A minibinder and its variants against a bacterial DUF1292 protein

The starting design was a helical minibinder of 70 residues that lay with its first and third helices against a largely hydrophobic face of the target, a bacterial DUF1292 domain-containing protein. All structures and outcomes here were computed from modelled interfaces, and none was measured.

Target sequence: MKQDNLETQFVVCIENEGYAASLELRKIYLLVADADAAEHQLIRVIDESGEDYLYPVEYFVPIELPQAVEKAFSVTTIQL

Starting design: SSFIFAFLGYLFIELLSNELTPEEAKRELIERFAEEFGMIADESSFSPEVRAAIESYTQQYAKIVEKMNQ

On the binder's first helix, F5, Y10, F12 and I13 covered target L65, P66, V69 and A72, while I13 and L16 met target I28. The backbone of binder L16 and N18 hydrogen-bonded to target R26. The third helix ran past target V12, I14, V61 and I63 to L65. Each candidate was made from the best design so far, called the reference, and compared with it.

The first candidate carried A41P, in a binder loop with no lasting contact with the target. It was level with the reference by the score and was not kept. Proline made no contact either, which probably explains the indifference.

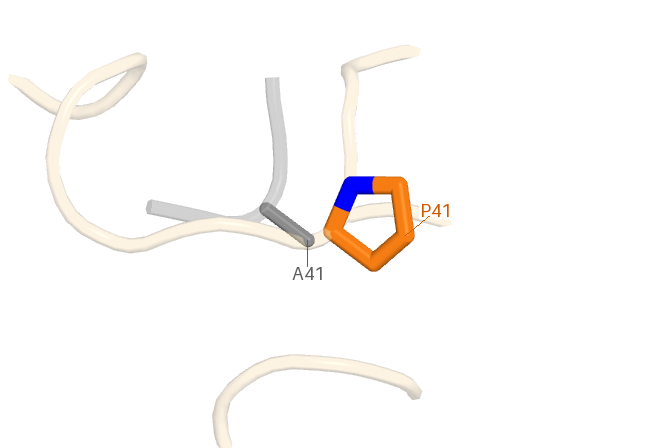
A41P, with no target residue near enough to draw; close-ups show old side chains in gray, new ones in orange and target residues in blue. Dashes in these pictures mark polar contacts in a single prediction; the text goes by what most predictions agree on, which may be fewer bonds.

K67W replaced a third-helix lysine that lay against target I14 and V61. This candidate was inferior by the score, and it could not be placed reliably on the target. A rigid indole may fit poorly where a slender, flexible chain had rested.

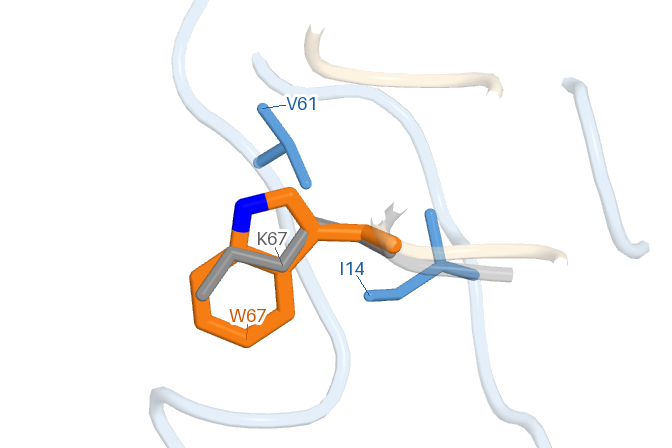
K67W beside target I14 and V61.

Y10R and F12Y came together on the first helix, where Y10 touched target V69 and A72 and F12 touched target L65. The pair proved inferior by the score, with no dependable model of the complex. Both changes brought polarity to hydrophobic contacts, so either could have been responsible.

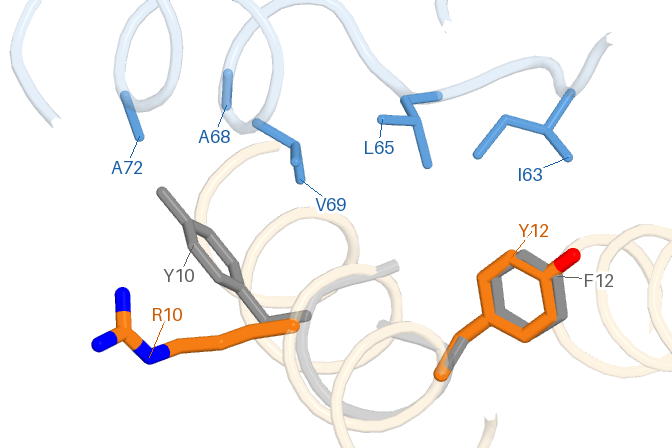
Y10R and F12Y with target I63, L65, A68, V69 and A72.

F12Y was then made alone, altering the ring next to target L65. By the score it was inferior, and its placement was again uncertain. One added hydroxyl was thus enough to hurt, perhaps because it lacked room or a hydrogen-bond partner.

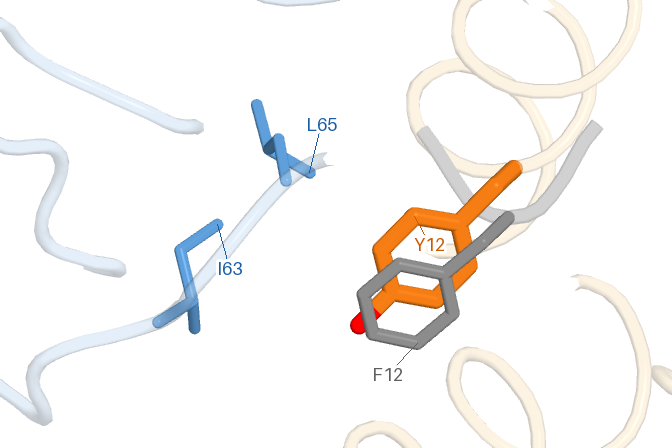
F12Y near target I63 and L65.

A6L enlarged a first-helix alanine that only grazed target P66, A68 and V69. The candidate was superior by the score and became the reference. Leucine settled against target V69, although binder F5 slipped from target P66. The longer side chain probably buried hydrophobic surface that alanine could hardly reach.

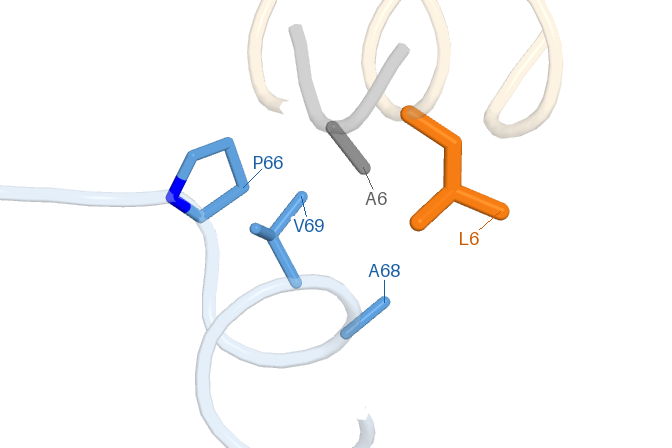
A6L facing target P66, A68 and V69.

Next, N18E changed the loop residue whose backbone bonded to target R26, and A25L changed a second-helix residue outside the interface. The result was superior by the score, and both changes were carried forward. Neither new residue held a steady contact with the target, and binder F12 eased away from target L65, so the contacts do not explain the gain.

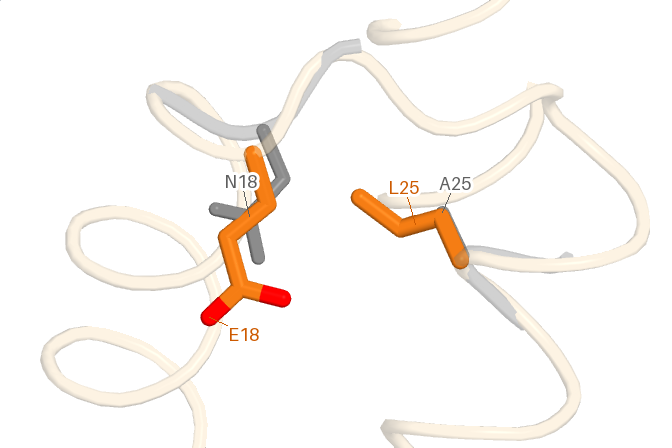
N18E and A25L, with no target residue close enough to show.

S17N and L20I altered two residues that brushed target R26, while K67F replaced the lysine on target V61. This combination was far inferior by the score. N17 skimmed target R26 and K27, I20 had no steady partner, and F67 stayed on target V61. Binder L16 lost its backbone bond to target R26, a plausible cost that cannot be traced to any one change.

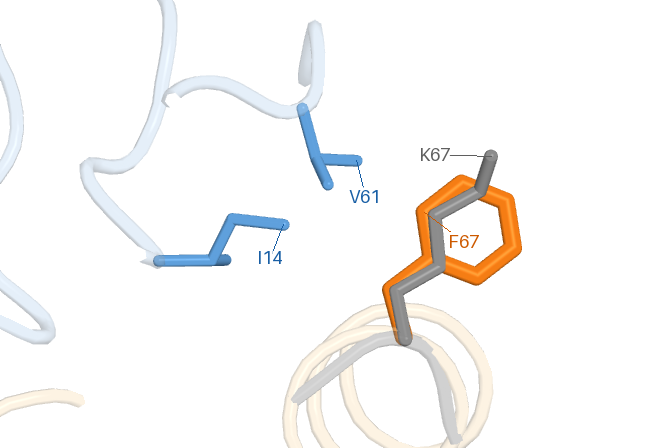
K67F beside target I14 and V61.

L16D was paired with K67M. The leucine had rested on target I28 and bonded through its backbone to target R26, and the lysine had met target V61. The candidate came out far inferior by the score and gave no trustworthy complex. A carboxylate against hydrophobic I28 is a likely cause, though methionine may have contributed.

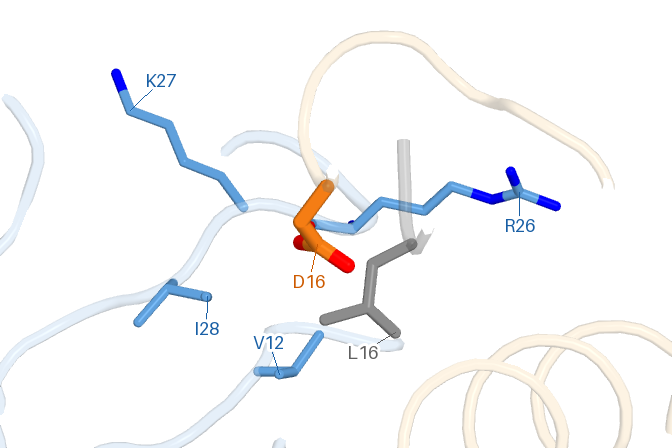
L16D among target V12, R26, K27 and I28.

G9R, Y61Q and I64Y involved both contact helices. G9 lay just within reach of target L65 and P66, Y61 hydrogen-bonded to target R26, and I64 sat on target V12 and V61. By the score the trio was far inferior, and its position on the target was unresolved. Crowding at binder positions 9 and 64, or removal of the tyrosine at 61, could account for this.

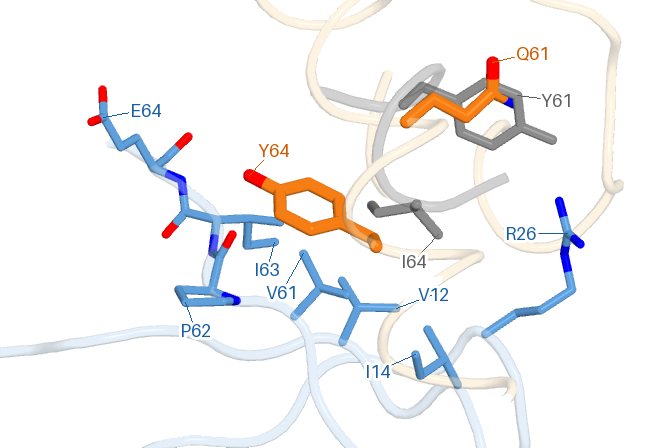
I64Y and Y61Q, laid onto the earlier design's pose, with target V12, I14, R26 and V61 to E64.

F12I changed a ring now only glancing off target I63 and L65, and E19D shortened a loop residue lying on target R26. The candidate was inferior by the score, even though D19 added a salt bridge to that arginine. I12 scarcely reached target I63. An exposed salt bridge often gains little, and the ring may have supported the binder's own packing.

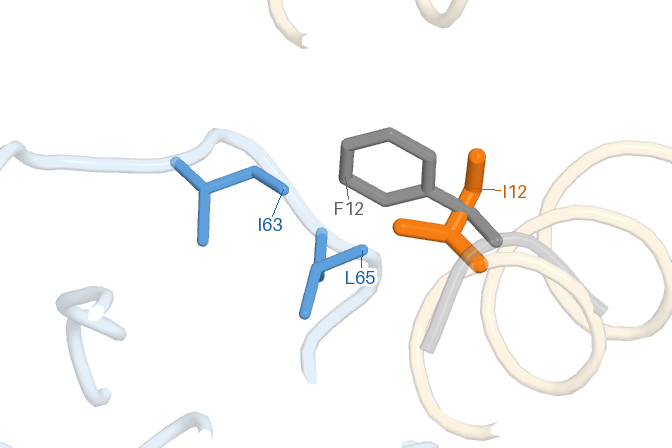
F12I near target I63 and L65.

Y10M, L16Y and M68W followed. Y10 had covered target V69 and A72, L16 had engaged target R26 and I28, and third-helix M68 had lain on target I14 and R26. The set was far inferior by the score, and no reliable arrangement emerged. The larger rings may have crowded the area around target R26, but their effects were not separated from that of Y10M.

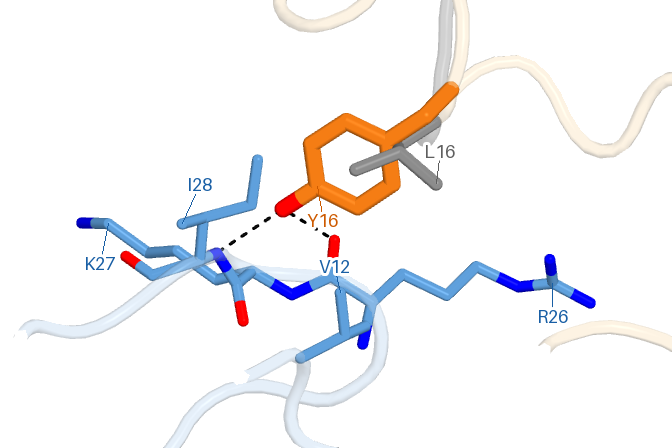
L16Y among target V12, R26, K27 and I28.

F5D, Y10F and S17R all fell on the first helix. F5 and S17 made only faint contact with target P66 and R26 respectively, and Y10 rested on target V69 and A72. This candidate was superior by the score and became the reference with all three changes. D5 lay against target P66, and F10 added target F73 to the tyrosine's partners. R17 formed a salt bridge with target E24 and stretched along target R26 and K27, despite the like charge of that lysine. Fuller hydrophobic burial and the new charge pair may each have helped.

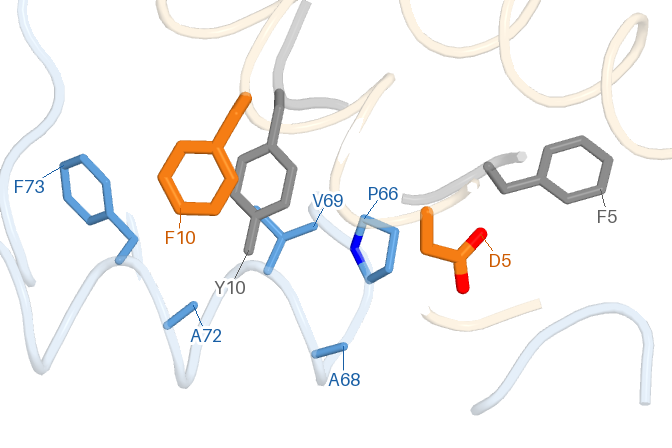
Y10F and F5D with target P66, A68, V69, A72 and F73.

R17E reversed the charge paired with target E24, and M68Q put an amide where methionine met target I14 and R26. The two designs were comparable by the score, so the reference stood. E17 lost the salt bridge but still leaned on target R26, while Q68 kept target I14 and hydrogen-bonded to R26. Either the bridge mattered little or the new bond offset its loss.

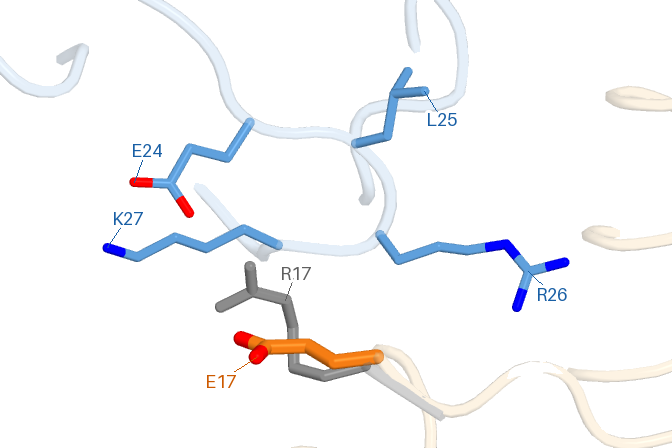
R17E beside target E24, L25, R26 and K27.

Another candidate combined D5F, G9W and M68W. D5 had touched target P66, G9 had barely approached target V69, and M68 had covered target I14 and R26. It was far inferior by the score. W9 reached widely, to target F10, I28, I63, L65, V69 and F73, while F5 moved to target A68 and V69 and W68 kept the methionine's partners. However, binder L6 lost target A68 and V69, and binder F10 lost target A72. The tryptophan at position 9 probably pushed the helix out of its seat, so added contacts did not mean a better fit.

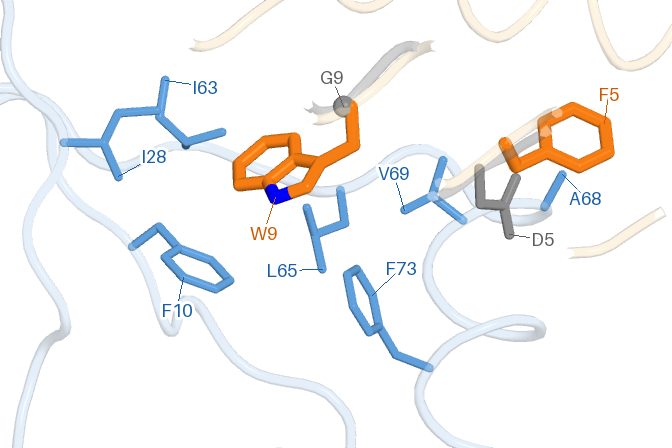
G9W and D5F, with the old binder laid onto the new pose, among target F10, I28, I63, L65, A68, V69 and F73.

R17V, E19D and I64Y replaced, in turn, the partner of target E24, a loop residue on target R26 and the isoleucine on target V12 and V61. The score placed this candidate as far inferior. V17 hardly touched the target, D19 bridged to target R26, and Y64 extended to target I14. Although some packing appeared elsewhere, binder Y61 lost its bond to target R26, possibly displaced by the new ring.

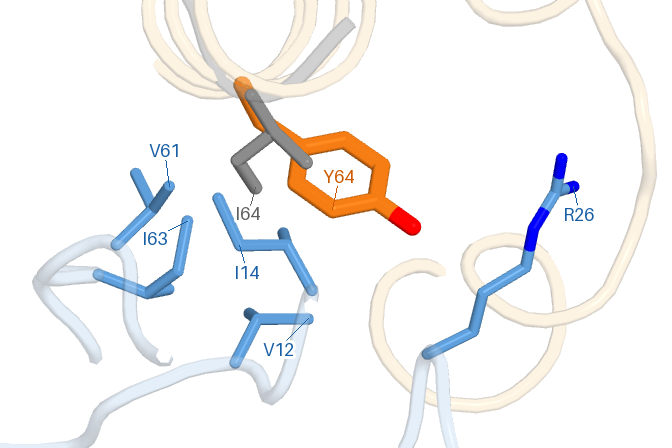
I64Y with target V12, I14, R26, V61 and I63.

L6F altered the leucine on target A68 and V69, and E18V altered a residue whose backbone was again bonded to target R26. The candidate was about equal by the score and was not adopted. F6 only skimmed the target, while binder I13 regained target L65, perhaps in compensation. V18 kept the backbone bond, which evidently did not require glutamate.

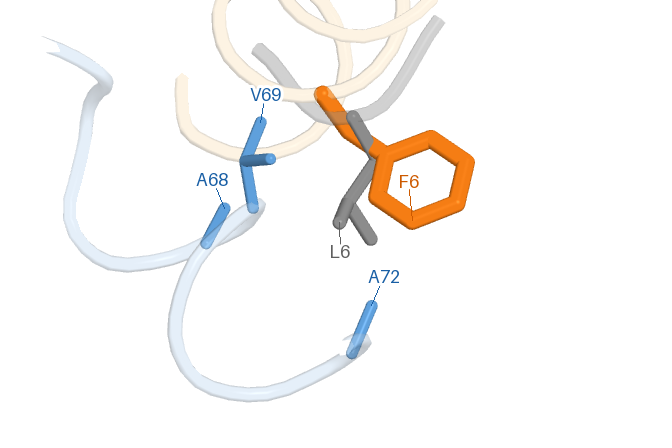
L6F facing target A68, V69 and A72.

L6V shortened that same leucine on target A68 and V69, alongside Q60V and Y61D, at residues hydrogen-bonded to the backbone of target E64 and to target R26 respectively. Together they were far inferior by the score. Both valines made only marginal contact and D61 made none that lasted. Losing the packing and both bonds probably outweighed new contacts with target V12 and L25.

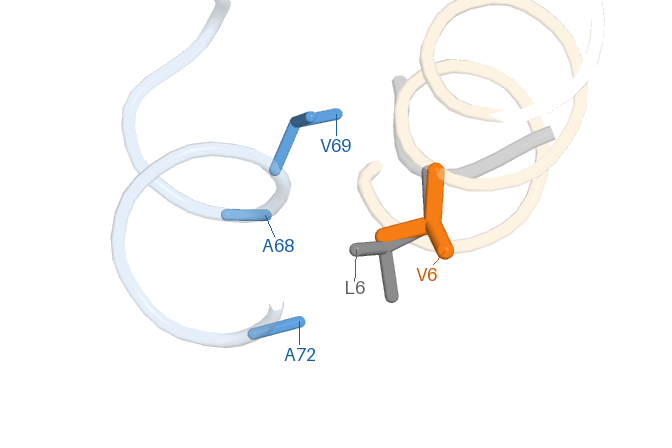
L6V facing target A68, V69 and A72.

G9Y replaced the glycine close to target V69, and L16Q replaced the leucine at target I28 and R26. The pair was far inferior by the score, with no convincing placement on the target. Bulk at position 9 and polarity at position 16 were both plausible causes, as in earlier candidates.

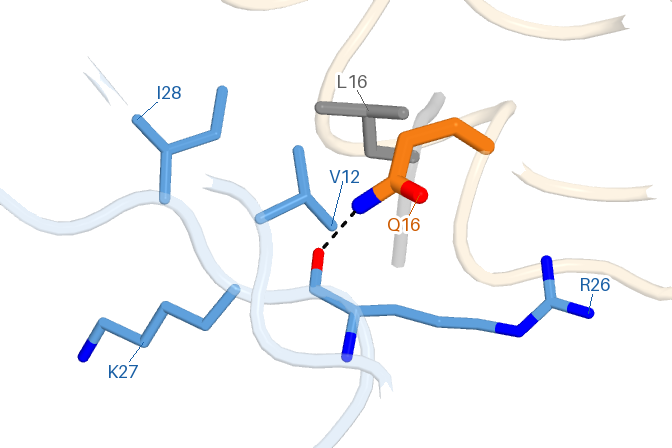
L16Q among target V12, R26, K27 and I28.

E18Q, I64Q and K67R changed the residue bonded by its backbone to target R26, the isoleucine on target V12 and V61, and the lysine on target V61. The outcome was inferior by the score. Q18 retained its bond, and R67 added target I14 and a hydrogen bond to the backbone of target E58. Q64 lost target V61, suggesting that an amide served this hydrophobic patch poorly.

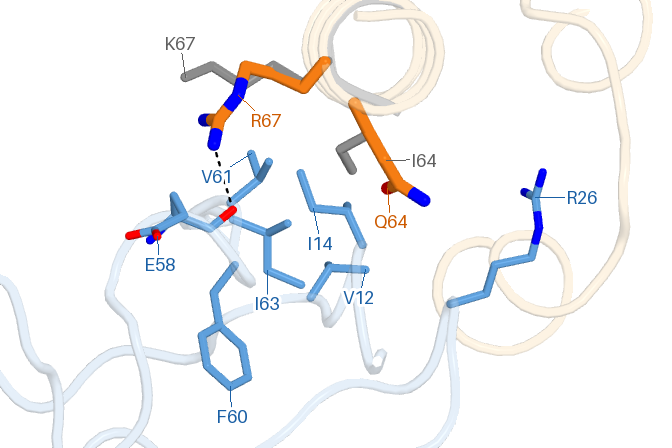
I64Q and K67R with target V12, I14, R26, E58, F60, V61 and I63.

The best design overall carried F5D, A6L, Y10F, S17R, N18E and A25L. It was far superior to the start by the score, and its interface was predicted with confidence.

Final design: SSFIDLFLGFLFIELLREELTPEELKRELIERFAEEFGMIADESSFSPEVRAAIESYTQQYAKIVEKMNQ

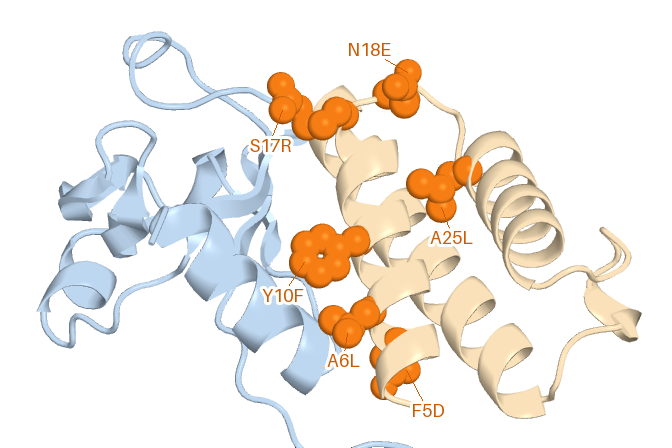
The final complex, with the target in pale blue, the binder in pale orange and side chains that differ from the start as orange spheres.

For this target, the predictions favored a binder that covers two hydrophobic areas with side chains of fitting size. On the first helix, L6, F10 and I13 covered target A68, V69, A72, F73 and I28, with L16 also on I28. On the third, I64, M68 and the long chain of K67 covered target V12, I14 and V61. Leucine at position 6 was the only gain isolated by a single change.

The favored polar contacts centred on target R26, held by the backbone of binder residues 16 and 18 and by Y61, while binder Q60 bonded to the backbone of target E64. Binder positions 17 and 18 accepted varied side chains, and glutamine at 68 was tolerated alongside R17E. An extra salt bridge from position 19 rescued neither candidate that had it.

The predictions went against tryptophan at binder position 67 and tyrosine at 12, each tested alone. With less certainty, because the changes came in groups, they also favored keeping glycine at 9, leucine at 16, tyrosine at 61 and isoleucine at 64, and avoiding bulky or polar replacements where the hydrophobic surfaces already met closely.